# Side-chain changes in a nanobody designed against toxin YoeB

The target was the toxin YoeB from Enterobacterales.

Target sequence: MPFSFDDAAARQNWEKGKSLSVPPAGMRKYHDWRRYVLGGRTPADAARLTGDMNYEQLRGNGNLYSVRLTQQHRVLFSVEGMTVKVLEIGGHY

Starting nanobody, numbered sequentially along the chain: QVQLQESGGGLVQAGGSLRLSCAASGNISSRDARGWYRQAPGKEREFVAAIAGSGIQVYADSVKGRFTISRDNAKNTVYLQMNSLKPEDTAVYYCASFTSSYWGQGTQVTVSS

Backbone model:
Amino acid sequence: MPFSFDDAAARQNWEKGKSLSVPPAGMRKYHDWRRYVLGGRTPADAARLTGDMNYEQLRGNGNLYSVRLTQQHRVLFSVEGMTVKVLEIGGHY
Amino acid sequence: QVQLQESGGGLVQAGGSLRLSCAASGNISSRDARGWYRQAPGKEREFVAAIAGSGIQVYADSVKGRFTISRDNAKNTVYLQMNSLKPEDTAVYYCASFTSSYWGQGTQVTVSS
Repeated sequence: MPFSFDDAAARQNWEKGKSLSVPPAGMRKYHDWRRYVLGGRTPADAARLTGDMNYEQLRGNGNLYSVRLTQQHRVLFSVEGMTVKVLEIGGHY
Repeated sequence: QVQLQESGGGLVQAGGSLRLSCAASGNISSRDARGWYRQAPGKEREFVAAIAGSGIQVYADSVKGRFTISRDNAKNTVYLQMNSLKPEDTAVYYCASFTSSYWGQGTQVTVSS
């Protein structure tokens, strides 16, 4: 019943420098958010519990969402059934 | 001044293919996440596909397996390859930037049976 994460490709891209570098505090938020979701929270509730993540649905419709890691960095993801598919870690505003 | 410019729309028979392009101005980062939406007459604009700066893609269920989104960061351009087209794919297709509020002007795709 908990959501799963499909984030291996996005994490590999971040580790290879294909996304903007995210400071350690931002990556701690990512890991805290991910941990809440894997522990049974929805992505939205997990964002609220982690705090200061500004969960939003992009363009008000569709299947694309973001949460904020820092003032300048975000996570772009989709929700497909019970899977959080992460498209990018460290996308810039 | 045009920020996003679509091209490649047209009339095609069912089962055919079209390739849409969306060129962005230099004011929009080549790493910007971009996508396609479409609007058929009398319907709300709906999500079709998106591609992150990294190249990771997402698709609406109605187009999975038939449409492919891609990007050429050097040209600041995103493409939508549409195969196995159906009459229900008939719509105006809009390019969208996710780091800004810009939409393209739209390009008409008409699929005849």

All structures and binding effects described here were predicted by computation rather than measured in a laboratory.

## 1. A50Y and Y102F

The first mutant was made from the starting nanobody, the initial template. Ala50 in CDR2 grazed the target's Leu64, and Tyr102 in CDR3 hydrogen-bonded through its backbone to the target's Arg59. The mutant came out far behind in the prediction, with no reliably placed complex. Tyrosine may have been too large for position 50, but the two changes could not be separated.

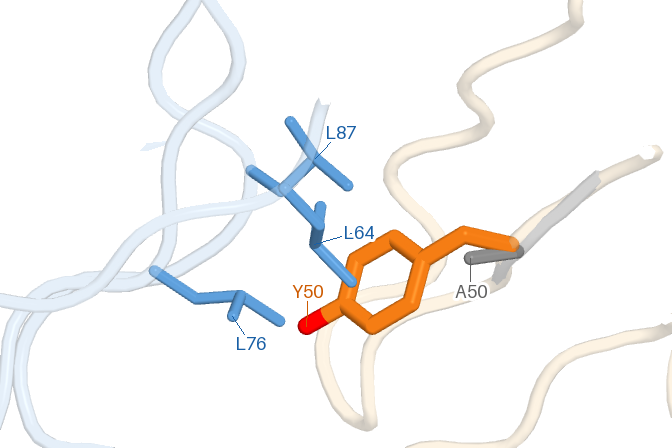
A50Y is laid onto the template's pose near Leu64, Leu76 and Leu87, with the old side chain gray, the new one orange and target residues blue. These views use one predicted model apiece and draw its polar contacts as dashes; some don't hold up in repeat predictions, and the text doesn't count them.

## 2. R31Y

Arg31 in CDR1 donated a hydrogen bond to the backbone of the target's Lys18. Predicted binding was reduced. Tyr31 only brushed the target's Glu88, and the nanobody's Ser54 traded its bond to the Leu87 backbone for one to Asn13 of the target. The rigid ring probably could not reproduce the reach of arginine's flexible donor group.

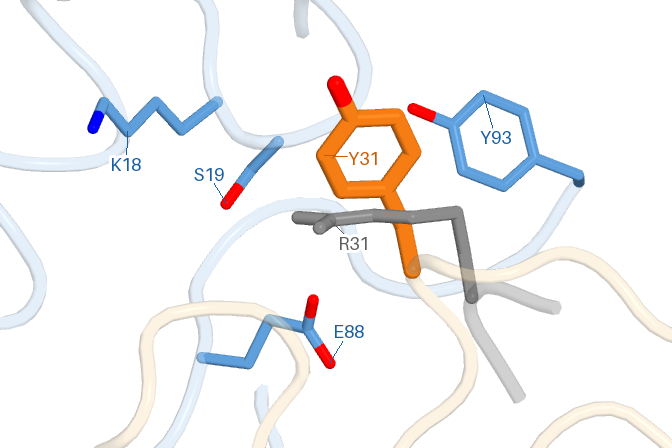
R31Y is shown with target residues Lys18, Ser19, Glu88 and Tyr93.

## 3. S97K and S101D

Both CDR3 serines lay by the target's Arg59, Ser97 bonding to it through the backbone and Ser101 making only marginal contact. Predicted binding fell sharply, and no dependable binding mode emerged. A lysine close to Arg59 may have been repelled, although the aspartate could also have disturbed the loop.

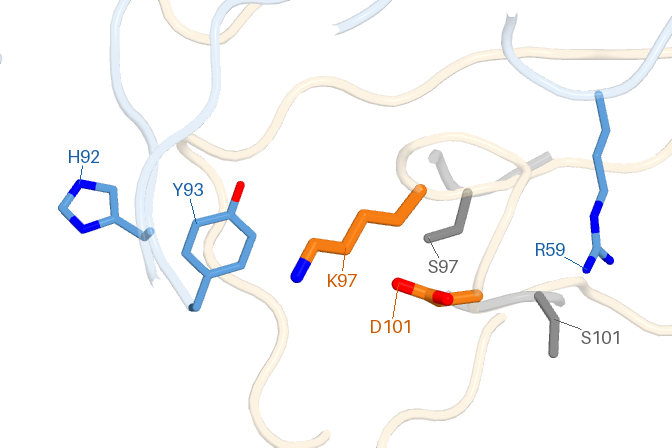
S97K and S101D are shown with target residues Arg59, His92 and Tyr93.

## 4. I56T

Ile56 in CDR2 rested against the target's helical Ala9 and Ala10 and against Leu87 on a strand. The mutant came out behind in the prediction. Thr56 still touched Leu87 and gained a hydrogen bond to its backbone, but lost both alanines. The new bond apparently did not repay the loss of nonpolar contact.

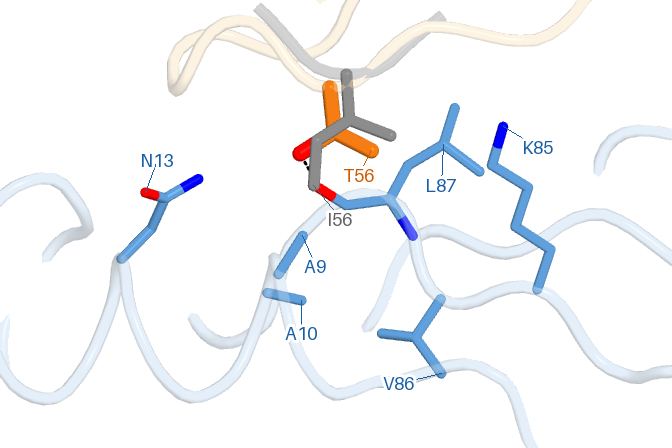
I56T is shown with target residues including Ala9, Ala10 and Leu87.

## 5. A52L

The methyl group of Ala52 in CDR2 lay against the target's Leu87. With leucine in its place, predicted binding was greatly reduced, and the nanobody could not be positioned with confidence. Leucine suits a nonpolar neighbour chemically, so the likely obstacle was its size, with CDR2 lying so close to the target strand.

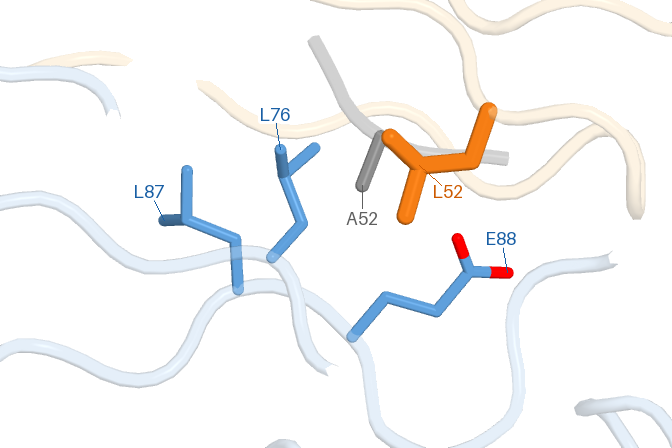
A52L is shown with target residues Leu76, Leu87 and Glu88.

## 6. S54K and I56Y

In CDR2, Ser54 hydrogen-bonded to the backbone of the target's Leu87, while Ile56 touched Ala9, Ala10 and Leu87. The prediction put this mutant far behind the template and yielded no trustworthy complex. Both changes added bulk to a closely fitted loop, and either could have crowded it.

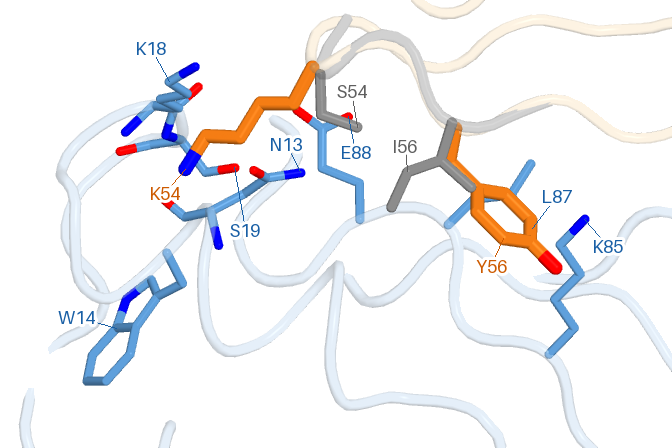
I56Y and S54K are laid onto the template's pose near target residues Asn13, Lys18, Leu87 and Glu88.

## 7. T99F

Thr99 in CDR3 made only glancing contact with the target's Arg74 and His92. Predicted binding was improved, and the mutant became the template. Phe99 lay against the target's Arg74, Leu76, Gly91 and His92. In the nanobody, Gly53 gained a backbone hydrogen bond to the target's Glu88, while Ser100 lost its bond to Arg59. The ring probably covered a surface that threonine was too short to fill.

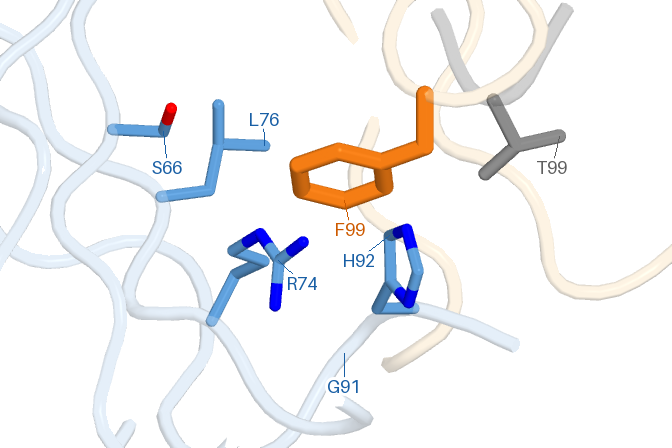
T99F is shown with target residues Ser66, Arg74, Leu76, Gly91 and His92.

## 8. S54R

Ser54 now touched the target's Asn13 and Glu88 and hydrogen-bonded to the Leu87 backbone and to Glu88. Arginine reduced predicted binding. Arg54 contacted Asn13 and Lys18 and bonded to the Lys18 backbone, giving up the strand contacts. The nanobody's Arg31 lost its own bond to Lys18, although Phe99 reached the target's Tyr93. The long side chain seemed to displace an existing interaction instead of adding one.

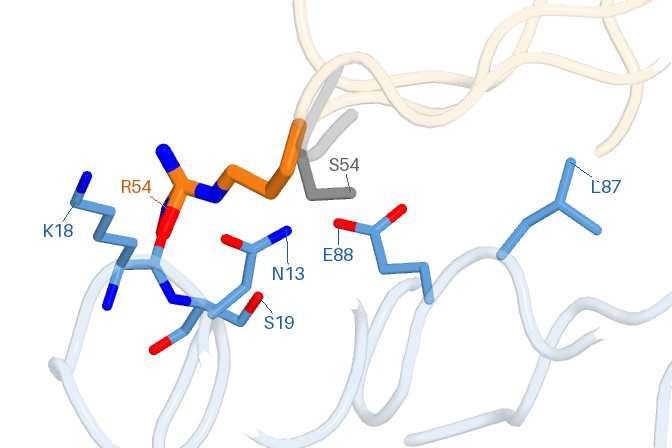
S54R is shown with target residues Asn13, Lys18, Ser19, Leu87 and Glu88.

## 9. V58S and Y102E

Val58 in CDR2 leaned on the target's Leu87, and Tyr102 held Arg59 through its backbone. Predicted binding was essentially unchanged, so neither change was kept. Ser58 retained Leu87 and hydrogen-bonded to the target's Ser78 and Glu80, and Glu102 preserved the backbone bond, but the nanobody's Gly53 lost its bond to Glu88. The new polar contacts may only have replaced bonds to water.

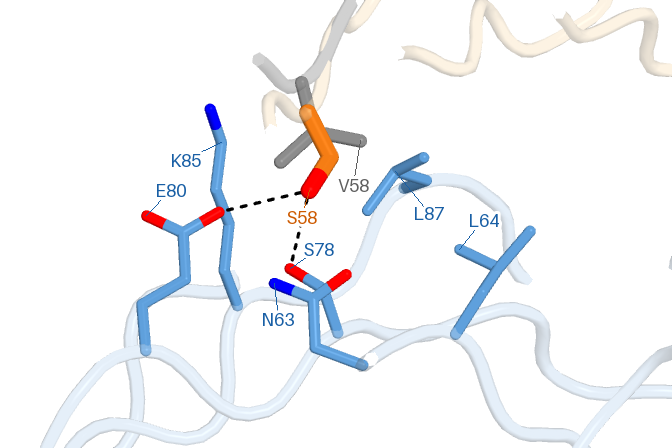
V58S is shown with target residues including Ser78, Glu80 and Leu87.

## 10. S29D and G53R

Ser29 in CDR1 had no stable contact with the target, whereas the backbone of Gly53 in CDR2 bonded to its Glu88. The mutant fell far behind in the prediction, and its placement on the target was unresolved. Arginine might have crowded the loop or altered a backbone shape favoured by glycine, but an effect of Asp29 could not be excluded.

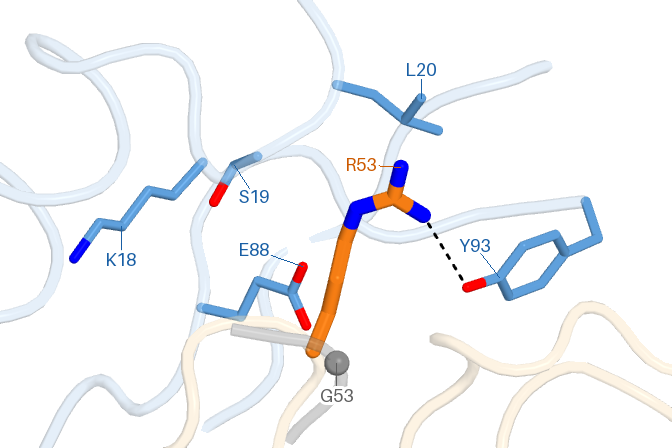
G53R is shown with target residues Lys18, Ser19, Leu20, Glu88 and Tyr93.

## 11. A52S and Q57T

In CDR2, Ala52 touched the target's Leu87 and Glu88, and Gln57 made a backbone hydrogen bond to its Lys85. This mutant came out ahead in the prediction, and both changes entered the template. Ser52 kept alanine's contacts and bonded to the Leu87 backbone, while the nanobody's Ser54 relinquished that bond and gained contact with the target's Lys18. Thr57 preserved the Lys85 bond. Serine plausibly fitted where leucine had not, and threonine may have favoured an extended backbone, but neither was tested alone.

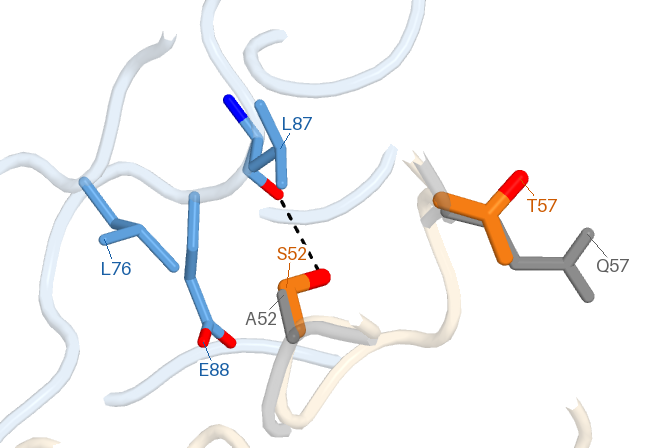
The A52S and Q57T mutant is shown with target residues Leu76, Leu87 and Glu88.

## 12. Y102L

Tyr102 still met the target's Arg59 through its backbone. Leucine made no appreciable difference to predicted binding, and the template was retained. Leu102 formed the same hydrogen bond, as glutamate had, suggesting that the side chain here mattered little.

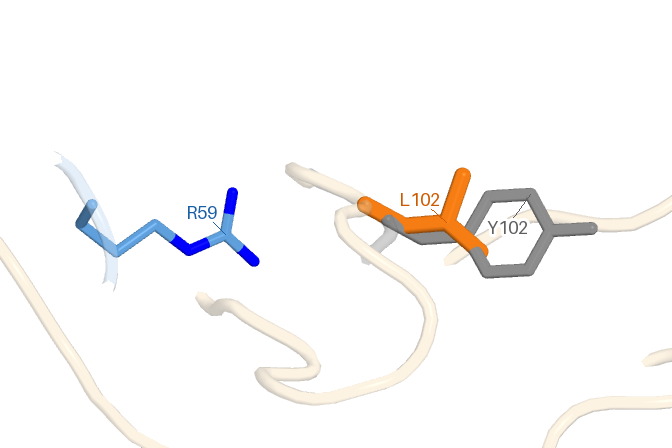
Y102L is shown with the target's Arg59.

## 13. S101Q

Ser101 in CDR3 lay at the fringe of the target's Arg59. The mutant finished about level with the template in the prediction and was set aside. Gln101 made equally slight contact, so its longer polar side chain apparently found no useful partner.

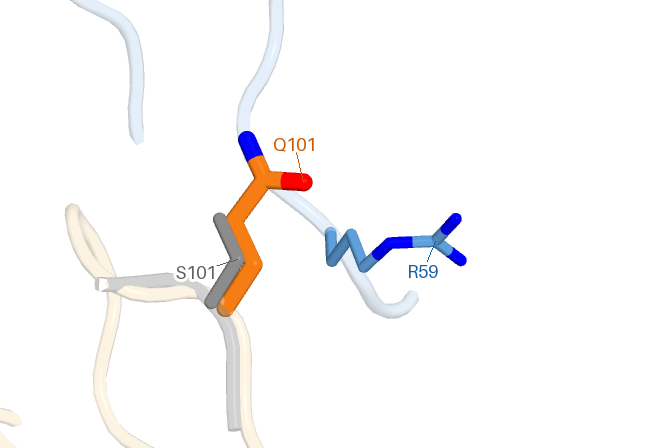
S101Q is shown with the target's Arg59.

## 14. G53D

Gly53 contributed a backbone hydrogen bond to the target's Glu88. Predicted binding was reduced by this change. Asp53 kept the bond but placed its negative charge close to that of Glu88. The nanobody's Ser52 gained a bond to Glu88, while Arg31 lost its bond to the target's Lys18. Repulsion probably contributed, though the earlier arginine mutant suggested that any added side chain might be awkward here.

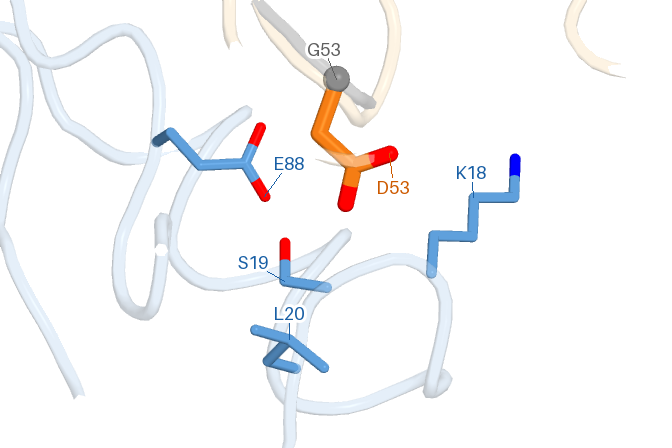
G53D is shown with target residues Lys18, Ser19, Leu20 and Glu88.

## 15. F98I

Phe98 in CDR3 sat against Leu58, Arg59 and Leu64 of a target loop. Isoleucine improved predicted binding and was carried forward. Ile98 kept all three contacts, while the nanobody's Ala50 settled against Leu64 and Phe99 extended to the target's Leu58 and Ser66. The smaller, still nonpolar side chain probably let its neighbours approach more closely.

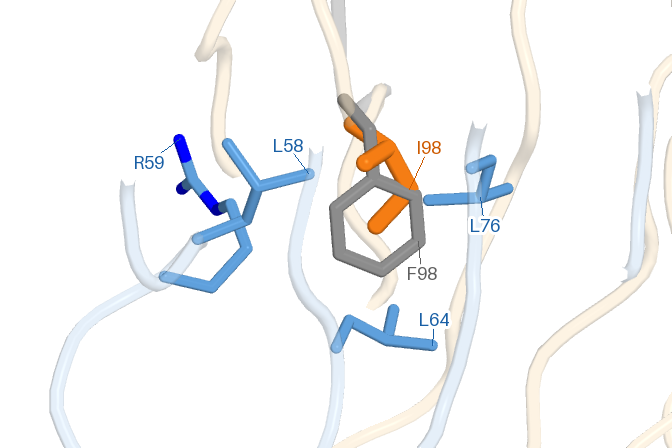
F98I is shown with target residues Leu58, Arg59, Leu64 and Leu76.

## 16. S54H and S97A

Ser54 hydrogen-bonded to the target's Asn13 and Glu88 and touched Lys18, while Ser97 by now only skimmed Arg59. A large reduction in predicted binding followed. His54 touched Lys18 and bonded to its backbone but lost Asn13 and Glu88, and Ala97 made a backbone bond to Arg59.

The nanobody's Ser52 and Gly53 also lost contacts with Glu88, and Arg31 left the target's Leu20. Contact between Val58 and the target's Ser78, and a salt bridge from framework Lys64 to the target's Glu80, did not compensate. The pattern suggested that histidine had shifted CDR2, although the change was not isolated.

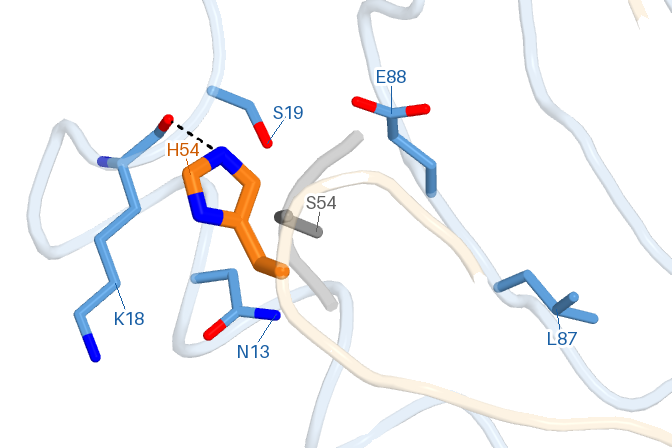
S54H is shown with target residues Asn13, Lys18, Ser19, Leu87 and Glu88.

## 17. F99Y

Phe99 spanned the target's Leu58, Ser66, Arg74, Leu76 and His92. Predicted binding stayed much the same, and phenylalanine was retained. Tyr99 touched Arg74, Gly91 and His92 but left the leucines and Ser66. Its hydroxyl made no hydrogen bond to the target, so the ring common to both residues was probably what mattered.

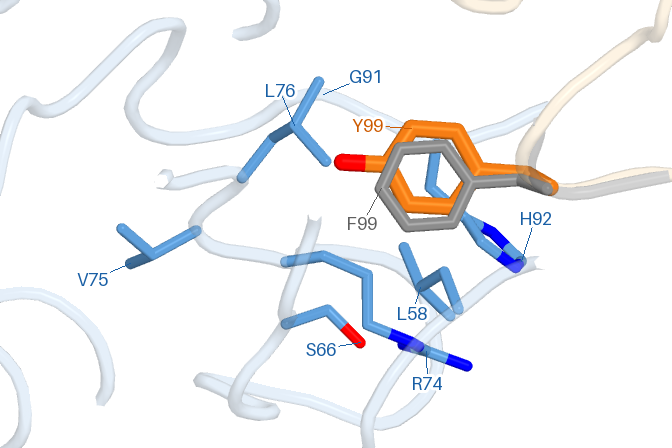
F99Y is shown with target residues including Leu58, Arg74, Leu76, Gly91 and His92.

## The final design and what YoeB favoured

The best design was mutant 15, carrying A52S, Q57T, F98I and T99F. It came out far ahead of the starting nanobody in the prediction, with a confidently modelled interface.

Final sequence: QVQLQESGGGLVQAGGSLRLSCAASGNISSRDARGWYRQAPGKEREFVAAISGSGITVYADSVKGRFTISRDNAKNTVYLQMNSLKPEDTAVYYCASIFSSYWGQGTQVTVSS

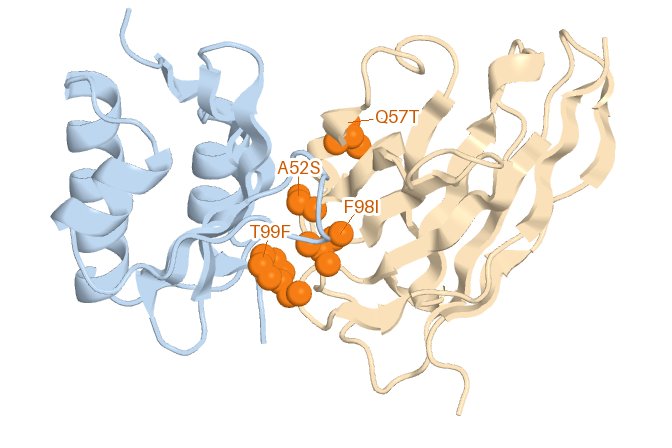
The final complex is shown with the target pale blue, the nanobody pale orange and the side chains that differ from the start as orange spheres.

In CDR3, the predictions favoured an aromatic ring at position 99, against the target's Arg74 and His92, beside a compact nonpolar residue at 98 for Leu58, Arg59 and Leu64. The target's Arg59 was also held by the nanobody's Ser101 and framework Tyr37 and Trp103, while framework Phe47 covered the target's Gly62 and Leu64.

Along the target strand from Lys85 to Glu88, the predictions favoured small CDR2 residues and backbone hydrogen bonding, supplied by Ser52, Gly53, Ser54 and Thr57. They also favoured nonpolar Ile56, bridging the target's Ala9, Ala10 and Leu87, and CDR1 Arg31, reaching the target's Lys18 backbone. Nanobody positions 58, 101 and 102 accepted some variation without predicted gain.

The changes to avoid, according to the predictions, were bulk at nanobody positions 52 and 54, a negative charge at 53 beside the target's Glu88, a smaller polar residue at 56 and tyrosine at 31. Tyrosine at 50 or 56, arginine at 53 and lysine at 97 were also suspect, though each was tested only alongside another change.